The nanobody covered the face of a β-sheet, with its adjoining loops and a little of a neighbouring helix, on a SWIM-type domain-containing protein from a Candidatus Aenigmatarchaeota archaeon. Much of this surface was acidic, including a run of glutamates along one edge.

Target sequence: MLREINLKYNSRIMEKLSVEIVQKGKLLVELGKVSKDLDTEKRVYFSVEGEEEEHSVIFEKGNKEWKCDCKYNSLHNRLCSHIYACMLKEKLI

Starting nanobody: QVQLVESGGALVQPGGSLRLSCAASGFSLSRFSSRWYRQAPGKEREWVAGMPLRSGRASYEDSVKGRFTISRDDARNTVYLQMNSLKPEDTAVYYCNVGRGSEYWGQGTQVTVSS

Every structure and every verdict on binding here came from a computed model of the interface, with nothing measured. Numbering ran sequentially along each chain, without an antibody scheme. Substitutions were always in the nanobody, and each mutant was compared with the reference, the best design up to that point. The starting design could not be placed on the target with confidence.

The first mutant combined R31->D in CDR1 with P52->Q in CDR2, for a predicted gain. The nanobody now had a defined pose, in which Q52 lay against target E53 and hydrogen-bonded to target D69, including its backbone. D31 made no consistent contact. Glutamine offers an amide donor that proline lacks, so Q52 looked the likelier contributor, though this pair could not separate the two. Both were kept in the new reference.

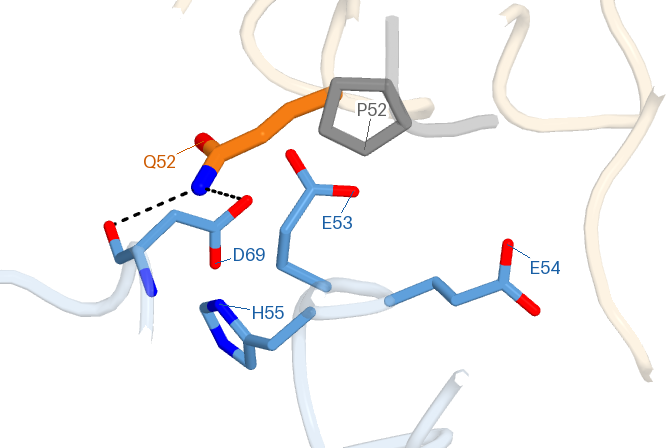
P52->Q near target E53, E54, H55 and D69, with the old side chain gray, the new one orange and target residues blue. The close-ups each come from a single predicted structure, whose polar contacts are dashed; the description keeps to bonds found in a majority of the models.

R35->H, R54->Y, R57->A and G99->A together brought a large predicted loss, and no reliable pose remained. In CDR1, R35 had formed salt bridges with target D37 and E54 and hydrogen bonds with target S47 and S56. In CDR2, R54 had held target E53 and R57 the backbone of target D69. Removing three arginines from an acidic interface was a plausible cause, but none was tested alone.

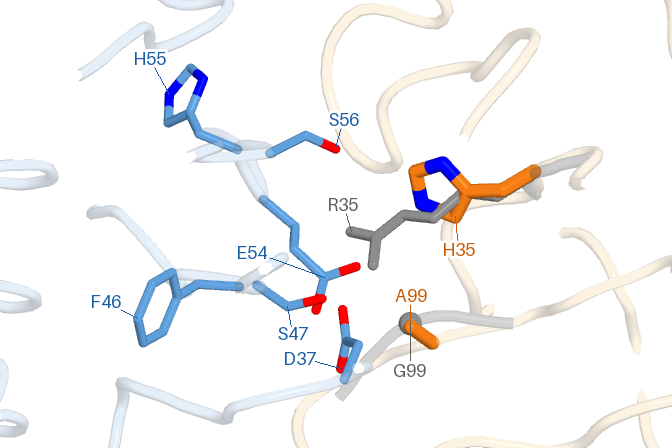
R35->H and G99->A, laid onto the earlier pose, near target D37, S47, E54 and S56.

Pairing R35->H with Q52->H was expected to hurt badly. The model no longer settled on a binding mode. Histidine is shorter than arginine and mostly neutral, so it probably could not span the two target carboxylates as R35 had, and the hydrogen bonds from Q52 were at stake too.

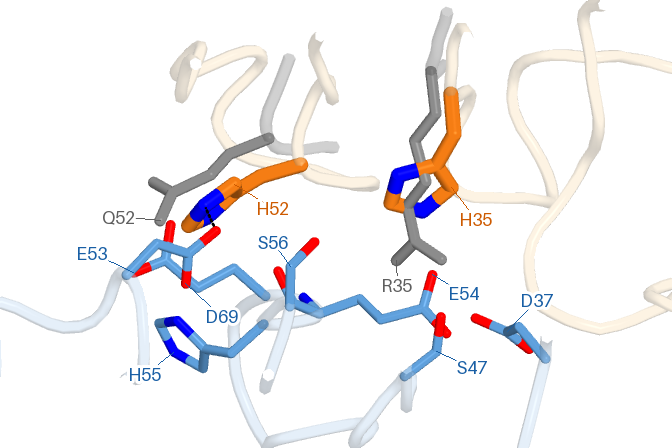
Q52->H and R35->H among target D37, S47, E53, E54, S56 and D69.

G101->R, alone in CDR3, gave a large predicted loss. The glycine backbone had hydrogen-bonded to target D37, and the mutant had no dependable pose. Added positive charge was evidently not enough, and the loop in this setting may have relied on glycine's flexibility.

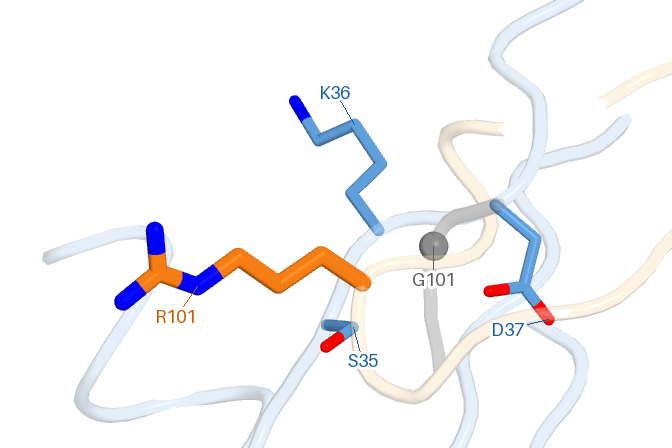
G101->R beside target S35, K36 and D37.

L53->R in CDR2 was expected to help. Leucine had offered only a backbone hydrogen bond to target E53. Arginine kept it, packed against that residue, and added a salt bridge to target E49 and a hydrogen bond to the backbone of target E52. Nearby, the nanobody's S33 traded a hydrogen bond to target E54 for one to its backbone, and Q52 lost one of its bonds to target D69. A long cationic side chain seemed well matched to the glutamate cluster, and this mutant became the reference.

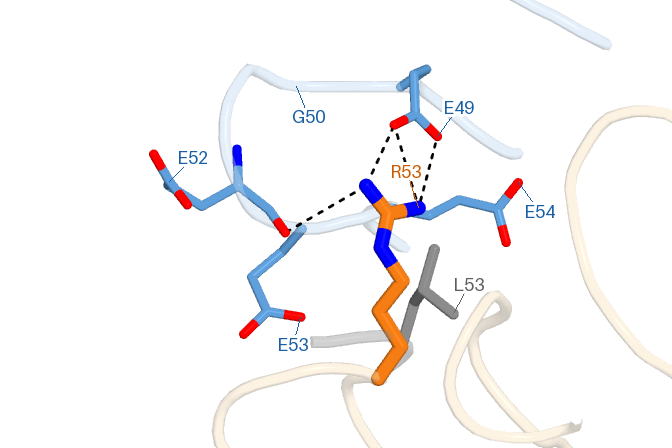
L53->R near target E49, E52, E53 and E54.

With G99->F in CDR3, the predicted loss was large. Glycine had only grazed target S47 and E54, yet the replacement left the pose unresolved. Those slight contacts did not explain the result.

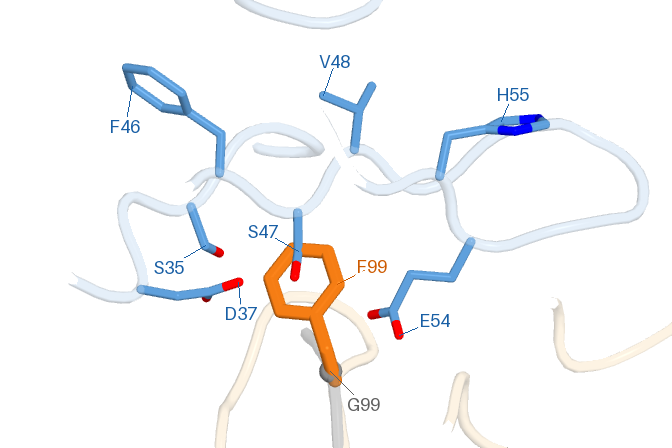
G99->F, laid onto the earlier pose, near target S47, V48 and E54.

The reversion Q52->P was also expected to hurt severely. Packing on target E53 and the hydrogen bond to the backbone of target D69 disappeared along with the pose. This single change showed that glutamine was preferred to proline here, perhaps for its amide or for the freedom it gave the loop.

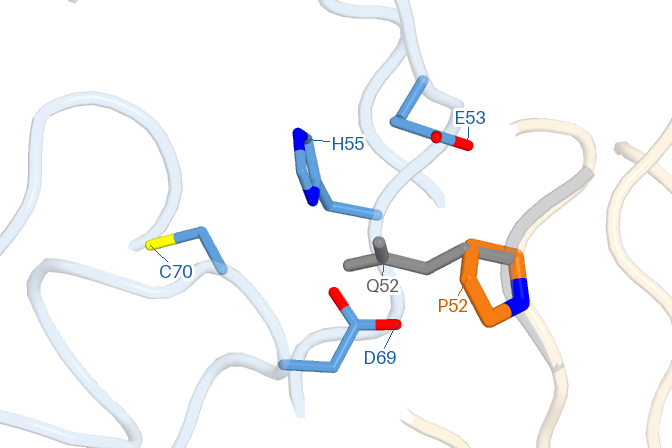
Q52->P, laid onto the earlier pose, near target E53, H55 and D69.

G99->S produced a large predicted loss. The complex held together, and serine brushed target S47 and E54 much as glycine had. Elsewhere, Q52 lost its bond to the backbone of target D69 and R53 its packing on target E53, while the nanobody's D62 gained a salt bridge to target K67. A shift that loosened CDR2 may have been responsible.

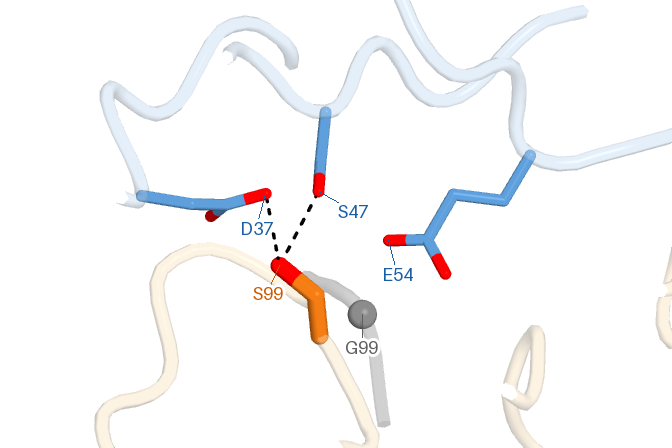
G99->S near target D37, S47 and E54.

The combination of Q52->R and G99->H was expected to do considerable harm. No convincing pose emerged to replace the contacts of Q52 with target E53 and D69. Both positions had already proved sensitive, so neither could be singled out.

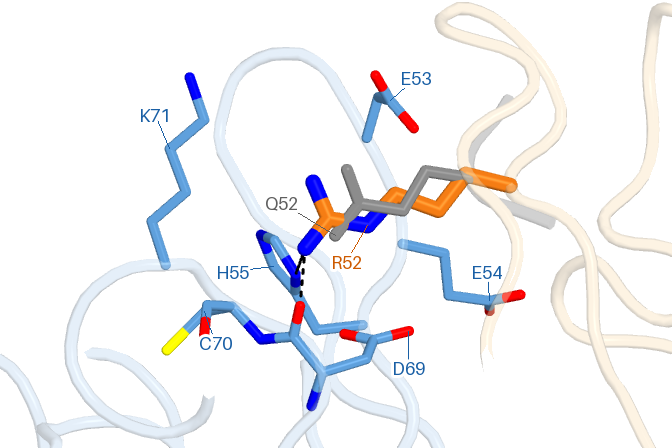
Q52->R near target E53, H55 and D69.

R35->N with R100->H led to a large predicted loss, again without a stable placement. R35 had bridged target D37 and E54, while R100 in CDR3 had paired with target E49 and rested on target E54. Shorter, largely neutral side chains presumably could not replace those salt bridges.

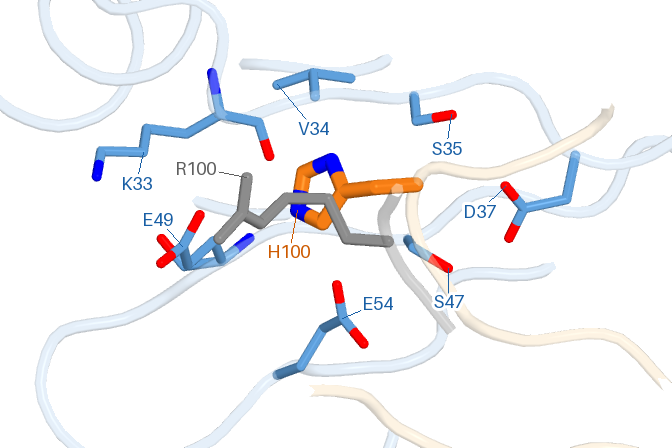
R100->H near target D37, S47, E49 and E54.

For Q52->H plus R57->L, the prediction was a heavy loss. Both original residues had hydrogen-bonded to the backbone of target D69, and R57 had also packed on target K71 and bonded to target S74. Leucine has no side-chain donor, which may partly explain why the pose dissolved.

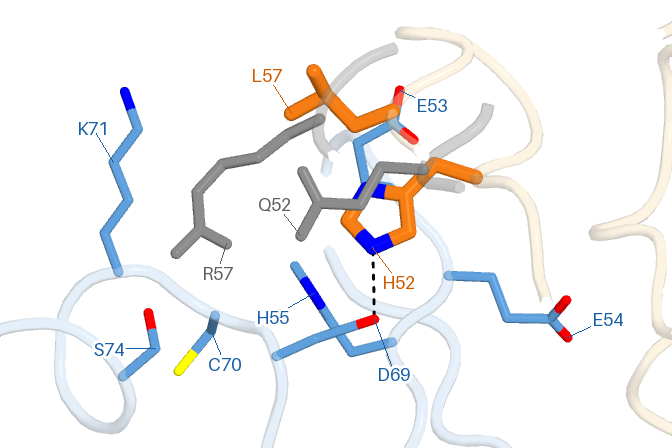
Q52->H and R57->L near target E53, D69, K71 and S74.

The next mutant carried F32->Y, S33->A, Q52->N and G101->R, and was expected to hurt a great deal. A pose survived, but A33 gave up the hydrogen bonds and packing of serine on target E54. The shorter N52 still met target E53 but no longer bonded to target D69. Y32 skimmed target E54 as phenylalanine had, and R101 found no partner. Framework E44 also let go of target T40 and K42, so contacts were lost with none to compensate.

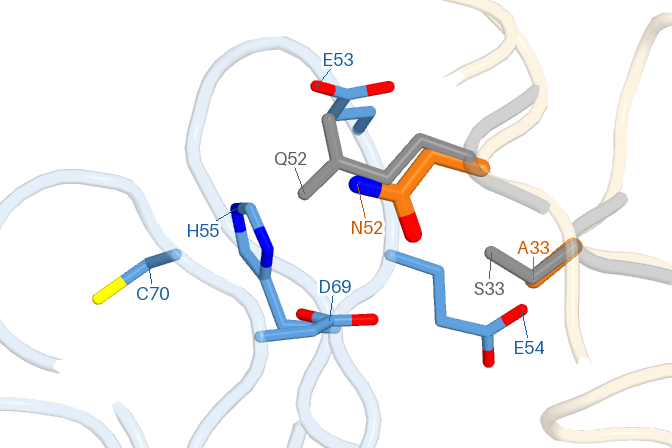
Q52->N and S33->A near target E53, E54 and D69.

R53->K, R54->G, S59->H and G99->E amounted to a large predicted loss, with no credible pose. R53 and R54 had made salt bridges to target E49 and E52 respectively, whereas S59 had scarcely reached target D69. Thinning that positive charge while placing a carboxylate near target E54 probably worked against the interface.

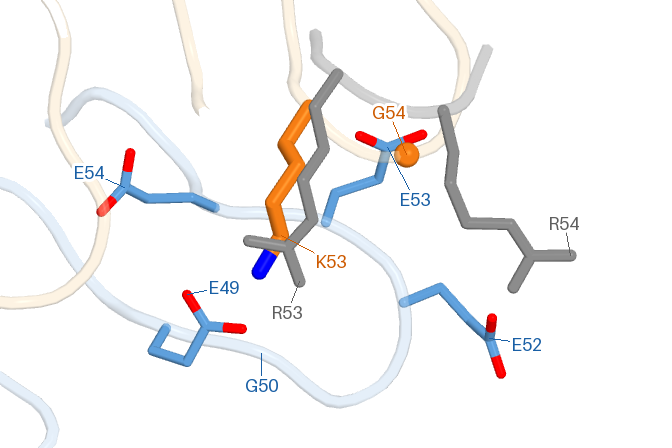
R53->K and R54->G, laid onto the earlier pose, near target E49, E52, E53 and E54.

S33->A, G99->F, G101->R and E103->T together yielded a large predicted gain. F99 lay across target S47, V48, E49 and E54, and R101 packed on target E49. Where E103 had made no steady contact, T103 packed on and hydrogen-bonded to target D37. R53 gained packing and a salt bridge with target E54, and framework W105 met target L38. These apparently outweighed the lost bonds of S33 and some lost contacts from framework E44 and W47.

G99->F and G101->R had each been a predicted loss alone, so their value depended on context. Removing the negative charge of E103 near target D37 may have let CDR3 settle differently, but no mutant isolated that. All four substitutions entered the reference.

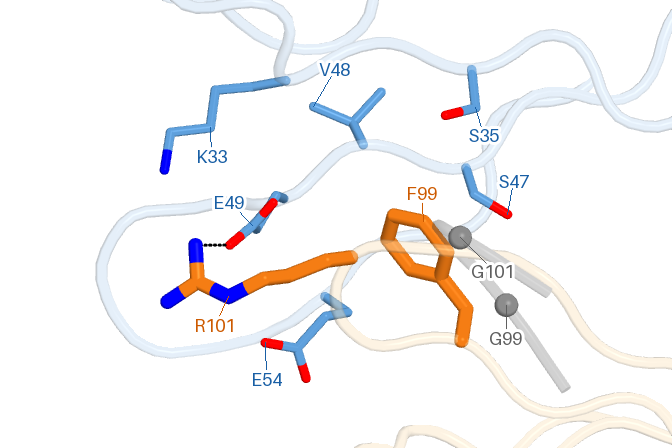
G99->F and G101->R near target S47, V48, E49 and E54.

Q52->L, R57->S, F99->G and T103->S came out as a predicted loss. L52 packed on target E53 and H55, but S57 lost target D69 and K71, G99 gave up the ring's broad packing, and S103 lost target D37. R53 also released target E54. New backbone hydrogen bonds from the nanobody's A33 and W47 did not appear to make up the difference.

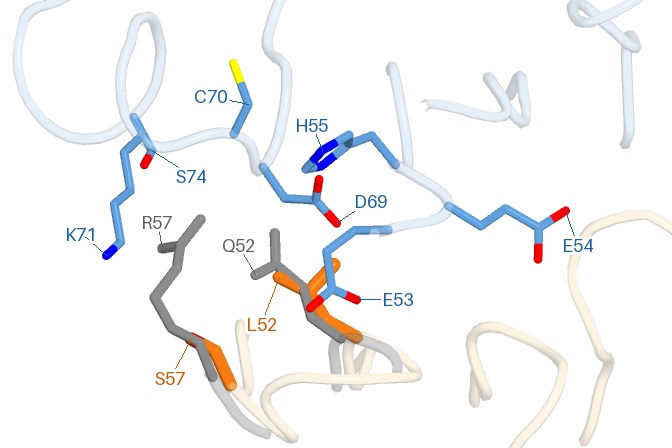
Q52->L and R57->S near target E53, H55, D69 and K71.

R53->D with R54->K was expected to hurt substantially. Aspartate put a negative charge close to target E53 and E54, where arginine had made a salt bridge to the latter. K54 stayed on target E53 but lost target E52, and the nanobody's R100 lost its hold on target E54. Charge repulsion was the most natural reading.

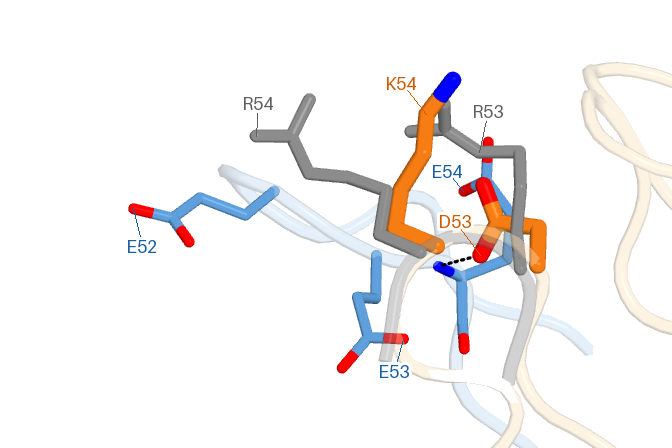
R53->D and R54->K beside target E52, E53 and E54.

S28->T, F32->Y, Q52->S and T103->S resulted in a large predicted loss and an uncertain pose. S28 and F32 had made no lasting contact, so suspicion fell on shortening Q52 beside target E53 and removing the methyl of T103 beside target D37. Indirect effects on CDR1 remained possible.

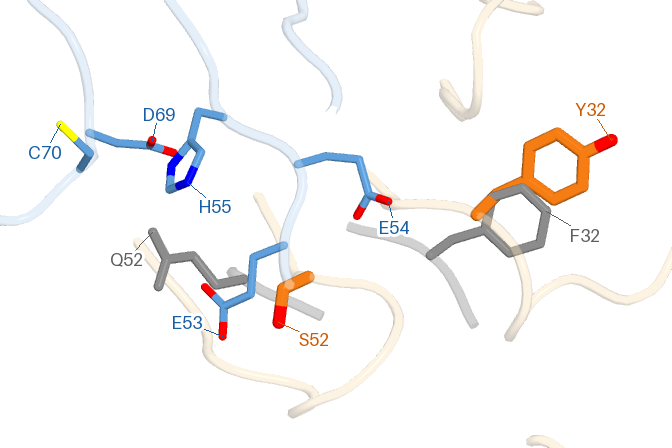
Q52->S near target E53, H55 and D69.

The best design overall was therefore the one carrying R31->D, S33->A, P52->Q, L53->R, G99->F, G101->R and E103->T. It had a confidently modelled interface and a large predicted gain over the start.

Final nanobody: QVQLVESGGALVQPGGSLRLSCAASGFSLSDFASRWYRQAPGKEREWVAGMQRRSGRASYEDSVKGRFTISRDDARNTVYLQMNSLKPEDTAVYYCNVFRRSTYWGQGTQVTVSS

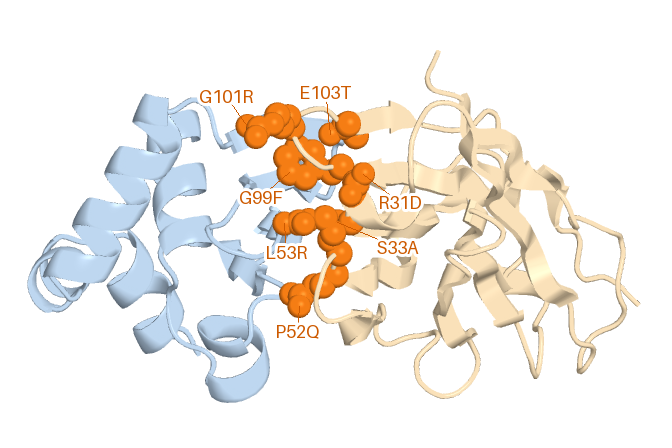
The whole final complex, with the target pale blue, the nanobody pale orange and side chains differing from the start as orange spheres.

The predictions favored long, positively charged side chains aimed at the target's acidic residues: R35 at target D37, S47 and S56, R53 and R100 at target E54, and R54 along target E52 and E53. Arginine at 53 had the support of a single substitution, as did glutamine over proline at 52. R57 tied CDR2 to target D69 and K71. In CDR3, the models preferred an aromatic F99 over the strand, R101 on target E49 and a neutral T103 at target D37, as a set introduced with A33. Framework Y37, R45, W47 and W105 supplied packing around target L38, Y45 and I58, and E46 paired with target R43, though none of these was varied.

The predictions argued against an acid at nanobody position 53, against stripping the interface arginines or replacing Q52, and against changing G99 or G101 in isolation. Positive charge was favored only where the surrounding loop could present it to the target.